# Tuning a minibinder against RecX, replacement by replacement

## The sequences and the site

The target is the regulatory protein RecX from Chloroflexota: MATVTGMEVQKRNKKRVNVYLDGDYAFSLSLDDAARLRKGQVLTDGEVDTLRRIDAVSRAMDTAAHFLSYRPRSVQEVRRKLEEHDISADVVELALEKLDAMGYLDDHAFAAFWVNERSNSKPLSPKALKYELRQKGIEDPIIAEVVGESAPEDEMAYRAAHNRALRLRGSTRIDFRTKISGLLQRRGFSYSVIKSTLRQLEAELEADDPNFFSSTGEDGADMDEVND

The starting design is an 80-residue minibinder: MKKKKVSFLPIPEPLKEGGKTKFVEIVWLDPDTGEIKSVSLPKKKVQKFMQKLYDLRKKNGKGEVSSEELEELAKEVLKE

Predicted structure:
């Protein structure tokens, strides 16, 4: 049993009311929910628990909204974020339901966003993109659609490796192949694509600069000296 | 020191029509004036707003958005 001893509209959000029970702050409610209470009203423990849960869902939604304000998120990303704040499973699911009803959650929109961002910042193989989307909780039909609309694997491998390849001017051919294949392998590209991408990059770099690669066994010294 | 940017977007109860959410309100504190500002968006435009907000944060660098920029973004989304 607890007595409502005060109610005050929040300064920063005039649509919410701070409710005080037995002299202490207890929870915050919407204007509509707060209108059902009166100063001096006695609440059962069950009624207090219900109101605390309503407030907990509202705070979970505020946490999610902040998270969503920085970029589109998958449902699973938002769920995990809320779980990190020690929010109970039933509160998390109610917050997700409300966010979905308001249009904040759309796994197809997220998946399209994610594929576009990866193609521009960190090109990945189709296999690696599918893996990342699965880790974000995206369903297979959506994954197949958005990845199927992305660039071909060989084009992505070239994009992934090109800038790193340019920075390897002066390396031995073996060192170049080791570093580029390692990069592409970590990005999930198939062996056949890695092999063809290496051939393409080596041919382009040597066509532009016949001396791009150093001779085997030479450490920054005069490269021509070592070949004999 | 601190750049004057929007930090939070509290979620008020949405407008419903026939038991369905039709509009949602985006609310923020203008750090330059201390005013609480808002815009009402159709539910179907929320994803477009979020994508445009992301693009704007990326354009500005460091992910910062001013209150004026957020107002203009909302107007742009509502026109479309």
């Amino acid at each position: 049993m607890a007595t409502v001893t005060g109610m005050e509209v929040q300064k920063r959000n005039k649509k919410r009311v701070n409710v005080y029970l037995d002299g202490d702050y207890a929870f915050s409610l919407s204007l509509d929910d707060a209108a059902r209470l009166r100063k001096g009203q006695v609440l059962t423990d069950g009624e207090v628990d219900t109101l605390r849960r309503i407030d907990a869902v509202s705070r979970a939604m505020d946490t999610a909204a902040h998270f969503l304000s920085y970029r589109p998120r998958s449902v699973q990303e938002v769920r995990r974020k809320l779980e990190e704040h020690d929010i109970s499973a039933d509160v998390v699911e109610l917050a997700l339901e409300k966010l979905d009803a308001m249009g904040y959650l759309d796994d197809h929109a997220f998946a399209a966003f994610w594929v576009n961002e990866r193609s521009n910042s960190k090109p990945l193989s189709p296999k690696a993109l599918k893996y990342e989307l699965r880790q974000k909780g995206i369903e297979d039909p959506i994954i197949a659609e958005v990845v199927g609309e992305s660039a071909p694997e060989d084009e992505m491998a070239y994009r992934a490796a090109h800038n790193r390849a340019l920075r390897l001017r002066g390396s031995t051919r073996i060192d170049f192949r080791t570093k580029i294949s390692g990069l592409l392998q970590r990005r999930g590209f198939s062996y056949s694509v890695i092999k063809s991408t290496l051939r393409q990059l080596e041919a382009e770099l040597e066509a532009d600069d016949p001396n791009f690669f150093s001779s085997t066994g030479e450490d920054g010294a005069d490269m021509d000296e070592v070949n004999d | 020191m601190k750049k004057k940017k929007v930090s939070f977007l509290p979620i008020p109860e949405p407008l419903k029509e026939g038991g369905k959410t039709k509009f949602v309100e985006i609310v923020w504190l203008d750090p330059d004036t201390g005013e609480i500002k808002s815009v009402s968006l159709p539910k179907k435009k929320v994803q477009k707003f979020m994508q445009k907000l992301y693009d704007l944060r990326k354009k500005n660098g460091k992910g910062e958005v001013s209150s004026e920029e957020l107002e203009e973004l909302a107007k742009e989304v509502l026109k479309e």

All structures and binding outcomes here are computed predictions, and none comes from an experiment.

The site centres on two stretches of RecX. One runs from Met61 along a helix to Tyr70 and into a loop at Arg71 and Pro72. The other runs from Ala101 and Met102, at the end of a helix, through a loop containing Gly103 and Tyr104, to the helical residues Phe113 and Glu117. A basic target loop spanning Lys11 to Lys15 also borders the binder.

The starting binder meets this surface with a loop carrying Ile11, strands carrying Pro14, Val24, Glu25 and Ile26, and one face of its first helix, from Lys43 to Lys58. Each mutant is made from the best design so far, called the incumbent, and compared with it. Replacements are always in the binder.

## I36T

Set against the starting design, the I36T mutant is predicted to bind better. Ile36, on the binder's third strand, only grazes target Arg12, and Thr36 makes a similarly faint contact with target Lys14. A small polar side chain may suit the edge of this charged loop better than a hydrophobic one, although such light contacts do not establish the reason. The mutant becomes the incumbent, and Thr36 is carried forward.

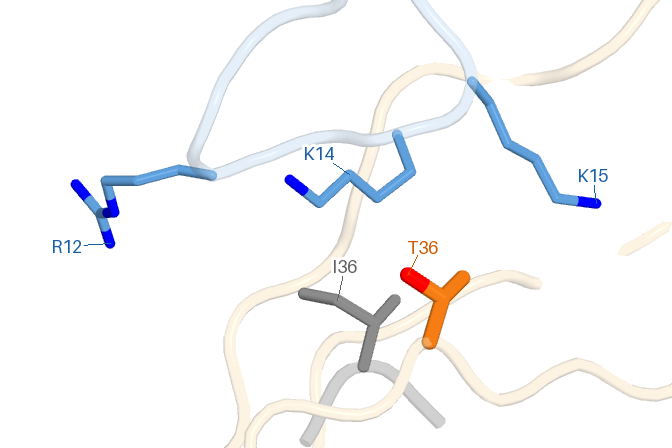
The I36T replacement beside target Arg12, Lys14 and Lys15, with the old side chain in gray, the new one in orange and target residues in blue. Only one of the repeated predictions is pictured each time, with dashes for its possible hydrogen bonds; the description keeps to bonds found in a majority of the models.

## R57Y

The R57Y mutant is classed as strongly affinity-reducing in the prediction. Arg57, on the binder's first helix, hydrogen-bonds to the backbone of target Ser69 and lies against target Tyr70. Tyr57 keeps neither interaction and merely brushes Ser69. Binder Tyr54 picks up contact with Tyr70, but other packing is lost, including that of binder Leu53 on Ser69. A rigid ring probably cannot place a donor at the backbone carbonyl as the long, flexible arginine does. Arg57 stays.

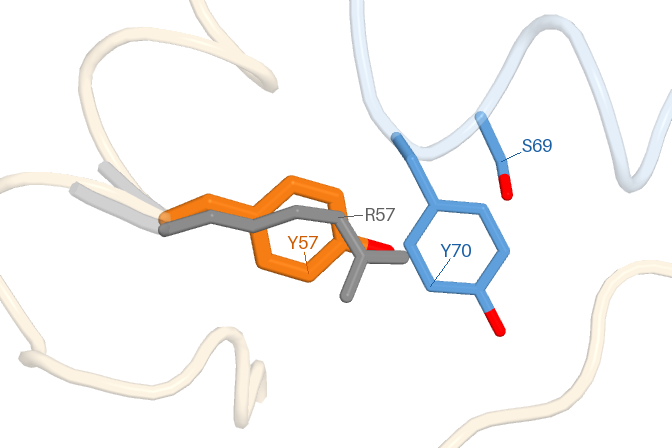
The R57Y replacement with target Ser69 and Tyr70.

## F8T and K43F

With F8T and K43F together, the modelled interaction is severely undermined. In the incumbent, binder loop residue Phe8 rests on target Ser69. Binder Lys43, on the first helix, hydrogen-bonds to the backbone of target Ala101 and lies across Ala101, Met102 and Gly103.

The mutant cannot be placed reliably on RecX, so there are no new contacts to inspect. Lysine suits the exposed carbonyls at the end of a helix, and phenylalanine has no side-chain donor to offer them. That makes K43F a plausible cause, but its effect cannot be separated from that of F8T. Both are dropped.

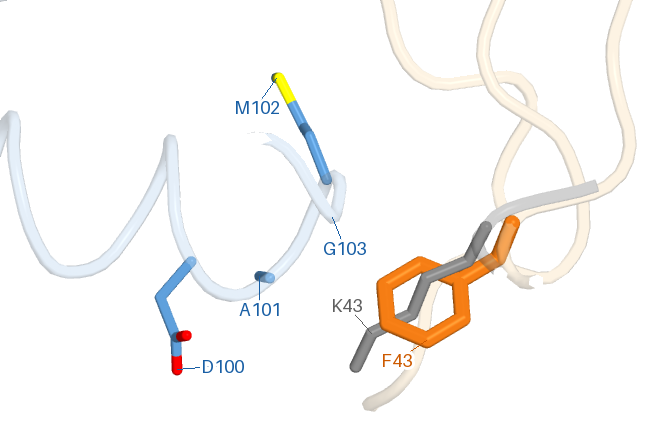
The K43F replacement with target Asp100, Ala101, Met102 and Gly103.

## L29D

Compared with the incumbent, L29D is judged about equivalent in predicted binding. Leu29, on the binder's second strand, just reaches target Arg12, and so does Asp29. An acid near an arginine might form a salt bridge, but none appears, perhaps because both charges are well served by water. The incumbent keeps Leu29.

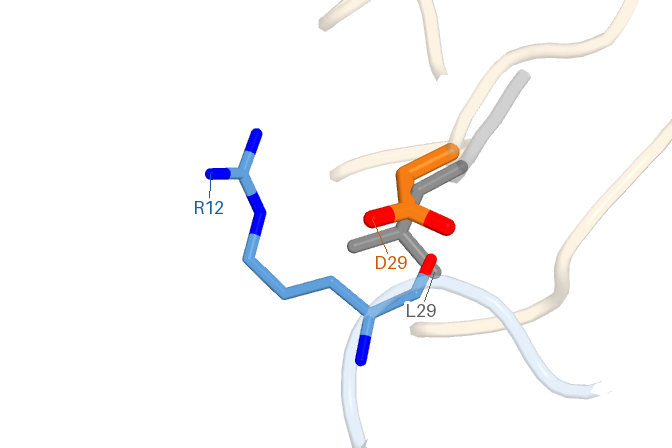
The L29D replacement beside target Arg12.

## T36V and R57K

The mutant combining T36V and R57K is predicted to be affinity-reducing. Val36 resembles threonine in shape but lacks its hydroxyl, and the faint contact with target Lys14 disappears. Lys57 preserves the hydrogen bond to the backbone of target Ser69 but gives up the packing on target Tyr70, while binder Leu53 comes away from Ser69.

Both substitutes for Arg57 lose its contact with Tyr70, suggesting that the flat guanidinium group supplies more than a charge. Val36 could share responsibility here, however. Neither replacement is kept.

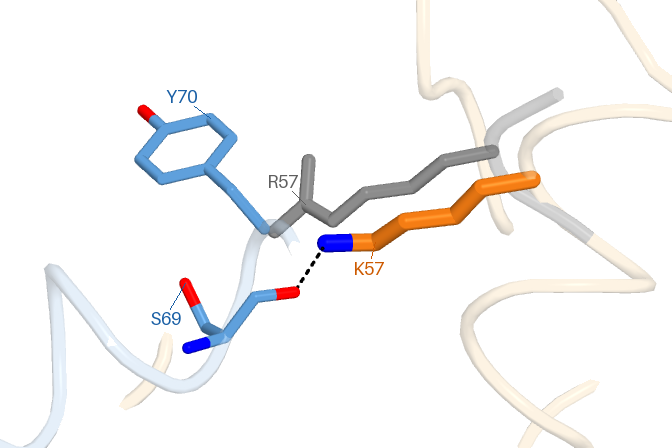
The R57K replacement with target Ser69 and Tyr70.

## L9F

L9F leaves the predicted interaction essentially undisturbed. Leu9, in the binder's loop, sits against target Asn13. Phe9 instead skims target Asp62 and Ala65, and neighbouring binder Pro10 also leaves Asn13. The loop seems to exchange one modest set of contacts for another without finding a snug place for the ring. Leu9 remains.

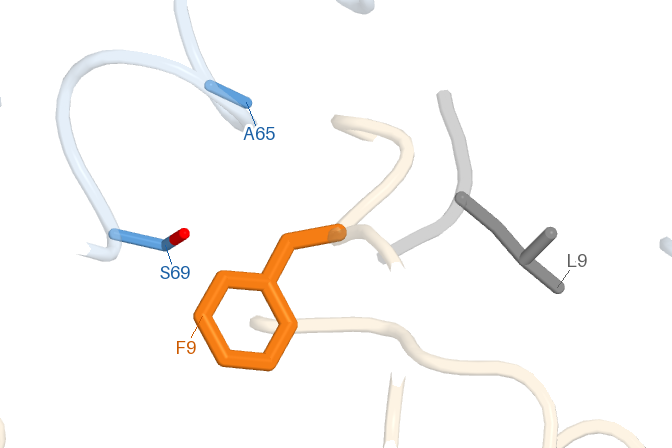
The L9F replacement near target Ala65 and Ser69, with the old binder superimposed on the new pose.

## I11V

Weighed against the incumbent, I11V has about the same computed binding. Ile11, in the same binder loop, nestles among target Met61, Ala65, Met102 and Tyr104, and its backbone hydrogen-bonds to target Asp62. The shorter Val11 retains only the methionine contacts, while binder Thr36 settles against target Lys14. Although Ile11 looks like an anchor, its full bulk appears dispensable. The incumbent is unchanged.

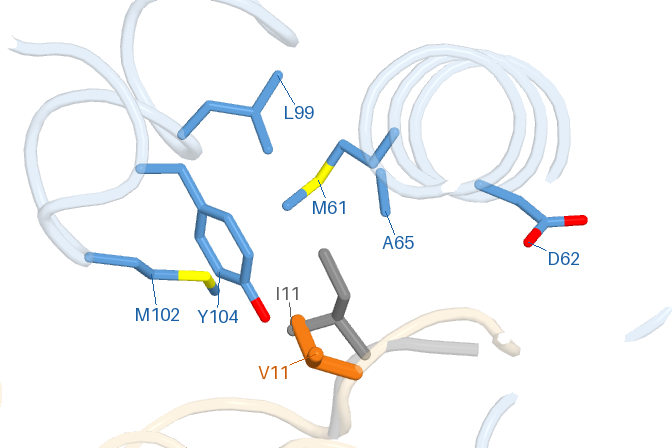
The I11V replacement among target Met61, Asp62, Ala65, Leu99, Met102 and Tyr104.

## Y54N

The prediction places Y54N in the affinity-reducing class. Tyr54, on the binder's first helix, lies against target Arg71, Phe113 and Glu117 and hydrogen-bonds to Glu117. Asn54 instead bonds to the backbone of target Leu68 and Ser69 and contacts Tyr70 and Arg71, leaving Phe113 and Glu117 behind.

Elsewhere, binder Met50 and Arg57 gain contacts while Phe8, Pro10 and Gln47 lose some. The new hydrogen bonds apparently do not make up for the reach and aromatic surface of tyrosine, in keeping with the general cost of stripping water from polar groups. Tyr54 stays.

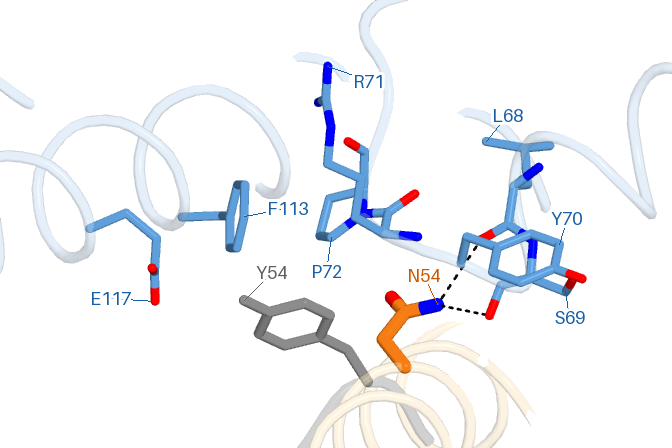
The Y54N replacement with target Leu68 through Pro72, Phe113 and Glu117.

## F8Y and E25K

After F8Y and E25K, the modelled interaction is about as strong as before. Binder position 8 trades packing on target Ser69 for packing and a hydrogen bond with target Asp62. On the second strand, reversing the charge of Glu25 removes its salt bridge to target Lys15, and Lys25 finds no lasting partner. The binder's loop contacts shift too, with Pro12 reaching target Met102 and Tyr104 as Pro10 and Ile11 lose some packing. A gain may be cancelling a loss, or both replacements may matter little. Neither is carried forward.

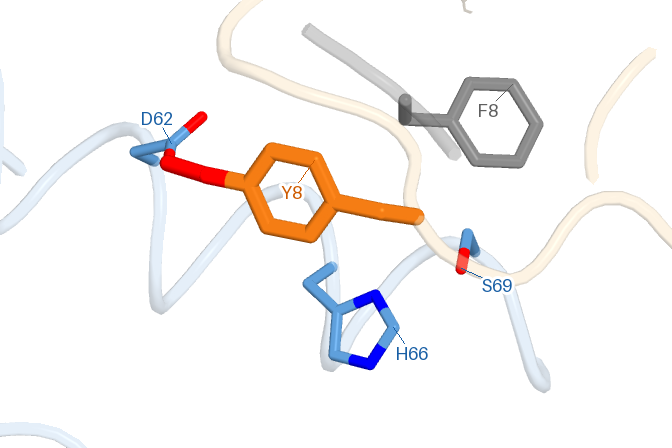
The F8Y replacement with target Asp62, His66 and Ser69.

## S7W

The S7W mutant is predicted to bind about as well as the incumbent. Ser7, in the binder's loop, has only a glancing contact with target Arg12, and Trp7 makes no consistent contact at all. A salt bridge appears between binder Glu13 and target Lys98 without evident benefit. The large ring presumably adds little because it is not buried against RecX. Ser7 is retained.

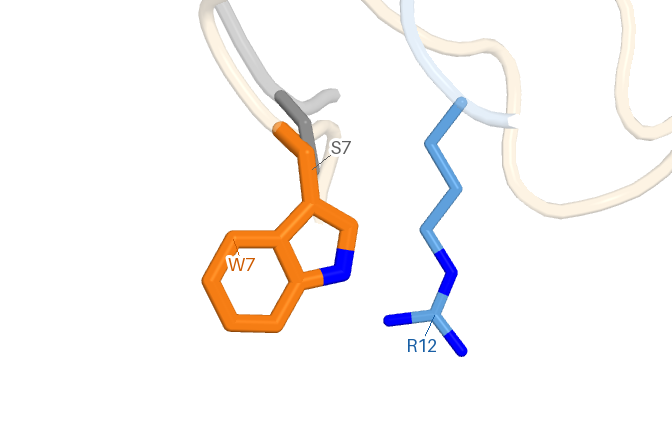
The S7W replacement near target Arg12.

## T21V

The T21V mutant is classed as affinity-enhancing in the prediction. Thr21, on the binder's second strand, hardly reaches target Ala101 and Met102, whereas Val21 packs against Ala101. Binder Pro12 also gains contact with target Lys15. Exchanging a hydroxyl for a methyl group changes polarity at nearly constant size, which probably suits this nonpolar patch. This mutant becomes the incumbent, carrying Val21 and Thr36.

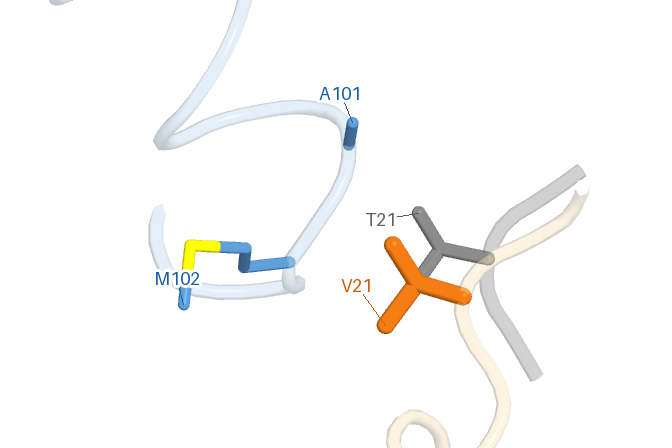
The T21V replacement beside target Ala101 and Met102.

## Q51L

With Q51L, the predicted strength of the interaction is largely unchanged. Gln51, on the binder's first helix, lightly touches target Pro72 and Phe113, and Leu51 makes fuller contact with Phe113. Leucine against an aromatic ring is a reasonable match, but the added burial may be too small to matter. The incumbent keeps Gln51.

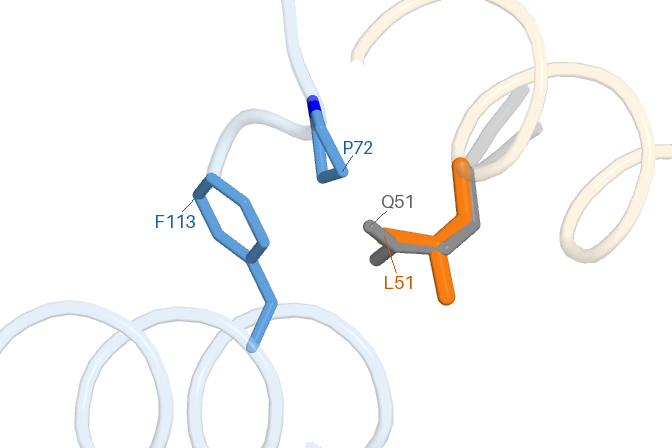
The Q51L replacement with target Pro72 and Phe113.

## E13N

Set against the incumbent, E13N is judged worse in predicted binding. Glu13, on the binder's first strand, only brushes target Ser30 and Lys98, and Asn13 only brushes target Lys15. The clearer changes are in the adjoining binder loop: Pro10 leaves target Asp62, and Ile11 loses both its packing on target Met61 and its backbone hydrogen bond to Asp62.

Glutamate may help position this loop, perhaps through attraction to nearby target lysines. The lost hydrogen bond is unlikely to be the whole explanation, since I11V loses it without a predicted penalty. Glu13 stays.

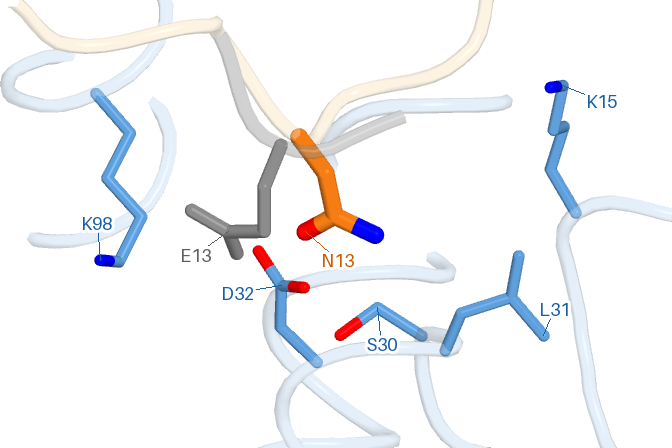
The E13N replacement with target Lys15, Ser30, Leu31, Asp32 and Lys98.

## I11A and M50L

The mutant combining I11A and M50L is predicted to be affinity-enhancing. Ala11 gives up target Ala65 and Met102 but sits against Met61 and Asp62, keeping the backbone hydrogen bond to Asp62. Nearby, binder Phe8 gains packing on target Asp62 and His66, and binder Leu9 forms a backbone-to-backbone hydrogen bond with His66. On the first helix, Leu50 rests on target Tyr104 just as Met50 does. Binder Pro12 loses contact with target Lys15, and binder Val24 with Tyr104.

A smaller residue at position 11 may let the loop lie closer along the target helix, while leucine may fill position 50 with less flexibility to lose. Neither replacement is tested alone, so the credit belongs to the pair. Both enter the incumbent.

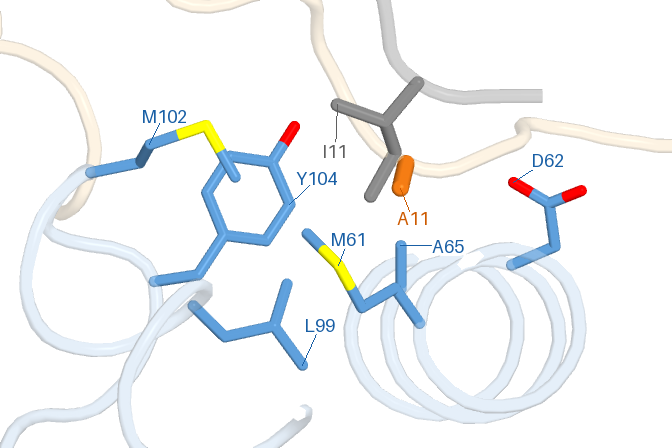
The I11A replacement among target Met61, Asp62, Ala65, Leu99, Met102 and Tyr104.

## K58L

K58L leaves the computed binding about where it is. Lys58, on the binder's first helix, forms a salt bridge with target Glu117, whereas Leu58 has no persistent target contact. Elsewhere, binder Thr36 gains a hydrogen bond to the backbone of target Lys14. The bridge may be worth little, as exposed ion pairs often are, or the new bond may offset its loss. Lys58 is retained.

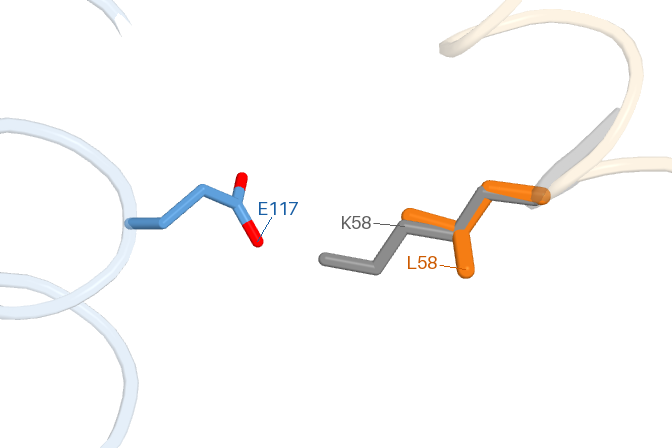
The K58L replacement beside target Glu117.

## The resulting design

The best design overall carries I11A, T21V, I36T and M50L: MKKKKVSFLPAPEPLKEGGKVKFVEIVWLDPDTGETKSVSLPKKKVQKFLQKLYDLRKKNGKGEVSSEELEELAKEVLKE

It is predicted to bind far better than the starting design, and its interface is modelled with confidence.

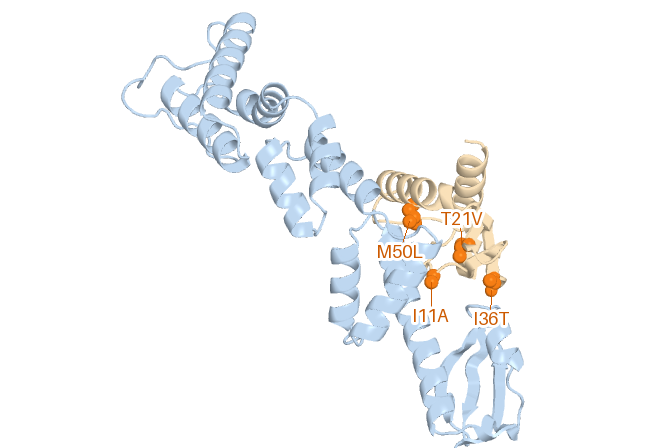
The whole final complex, with RecX in pale blue, the binder in pale orange and the side chains that differ from the start as orange spheres.

## What RecX wants from a binder

The predictions favor a binder helix whose side chains combine packing with hydrogen bonding. The clearest cases are Arg57, which engages target Ser69 and Tyr70, and Tyr54, which spans target Arg71, Phe113 and Glu117. Binder Lys43 and Gln47 bond to the target backbone between Ala101 and Tyr104, while aliphatic Val46 and Leu50 cover Tyr104, although no mutant isolates their contributions.

Away from the helix, the predictions favor nonpolar valine at binder position 21, beside target Ala101 and Met102, and small, polar threonine at position 36, beside the basic target loop. They also favor keeping Glu13, along with a binder loop whose backbone bonds to target Asp62 and His66, as it does when Ala11 accompanies Leu50.

They argue against tyrosine at binder position 57 and asparagine at 54 or 13, and against the pairs F8T with K43F and T36V with R57K. Larger rings at positions 7 and 9, an acid at 29 and leucine at 51 or 58 bring no predicted gain. The favored course is to preserve the helix's hydrogen-bonding anchors and refine size and polarity around them.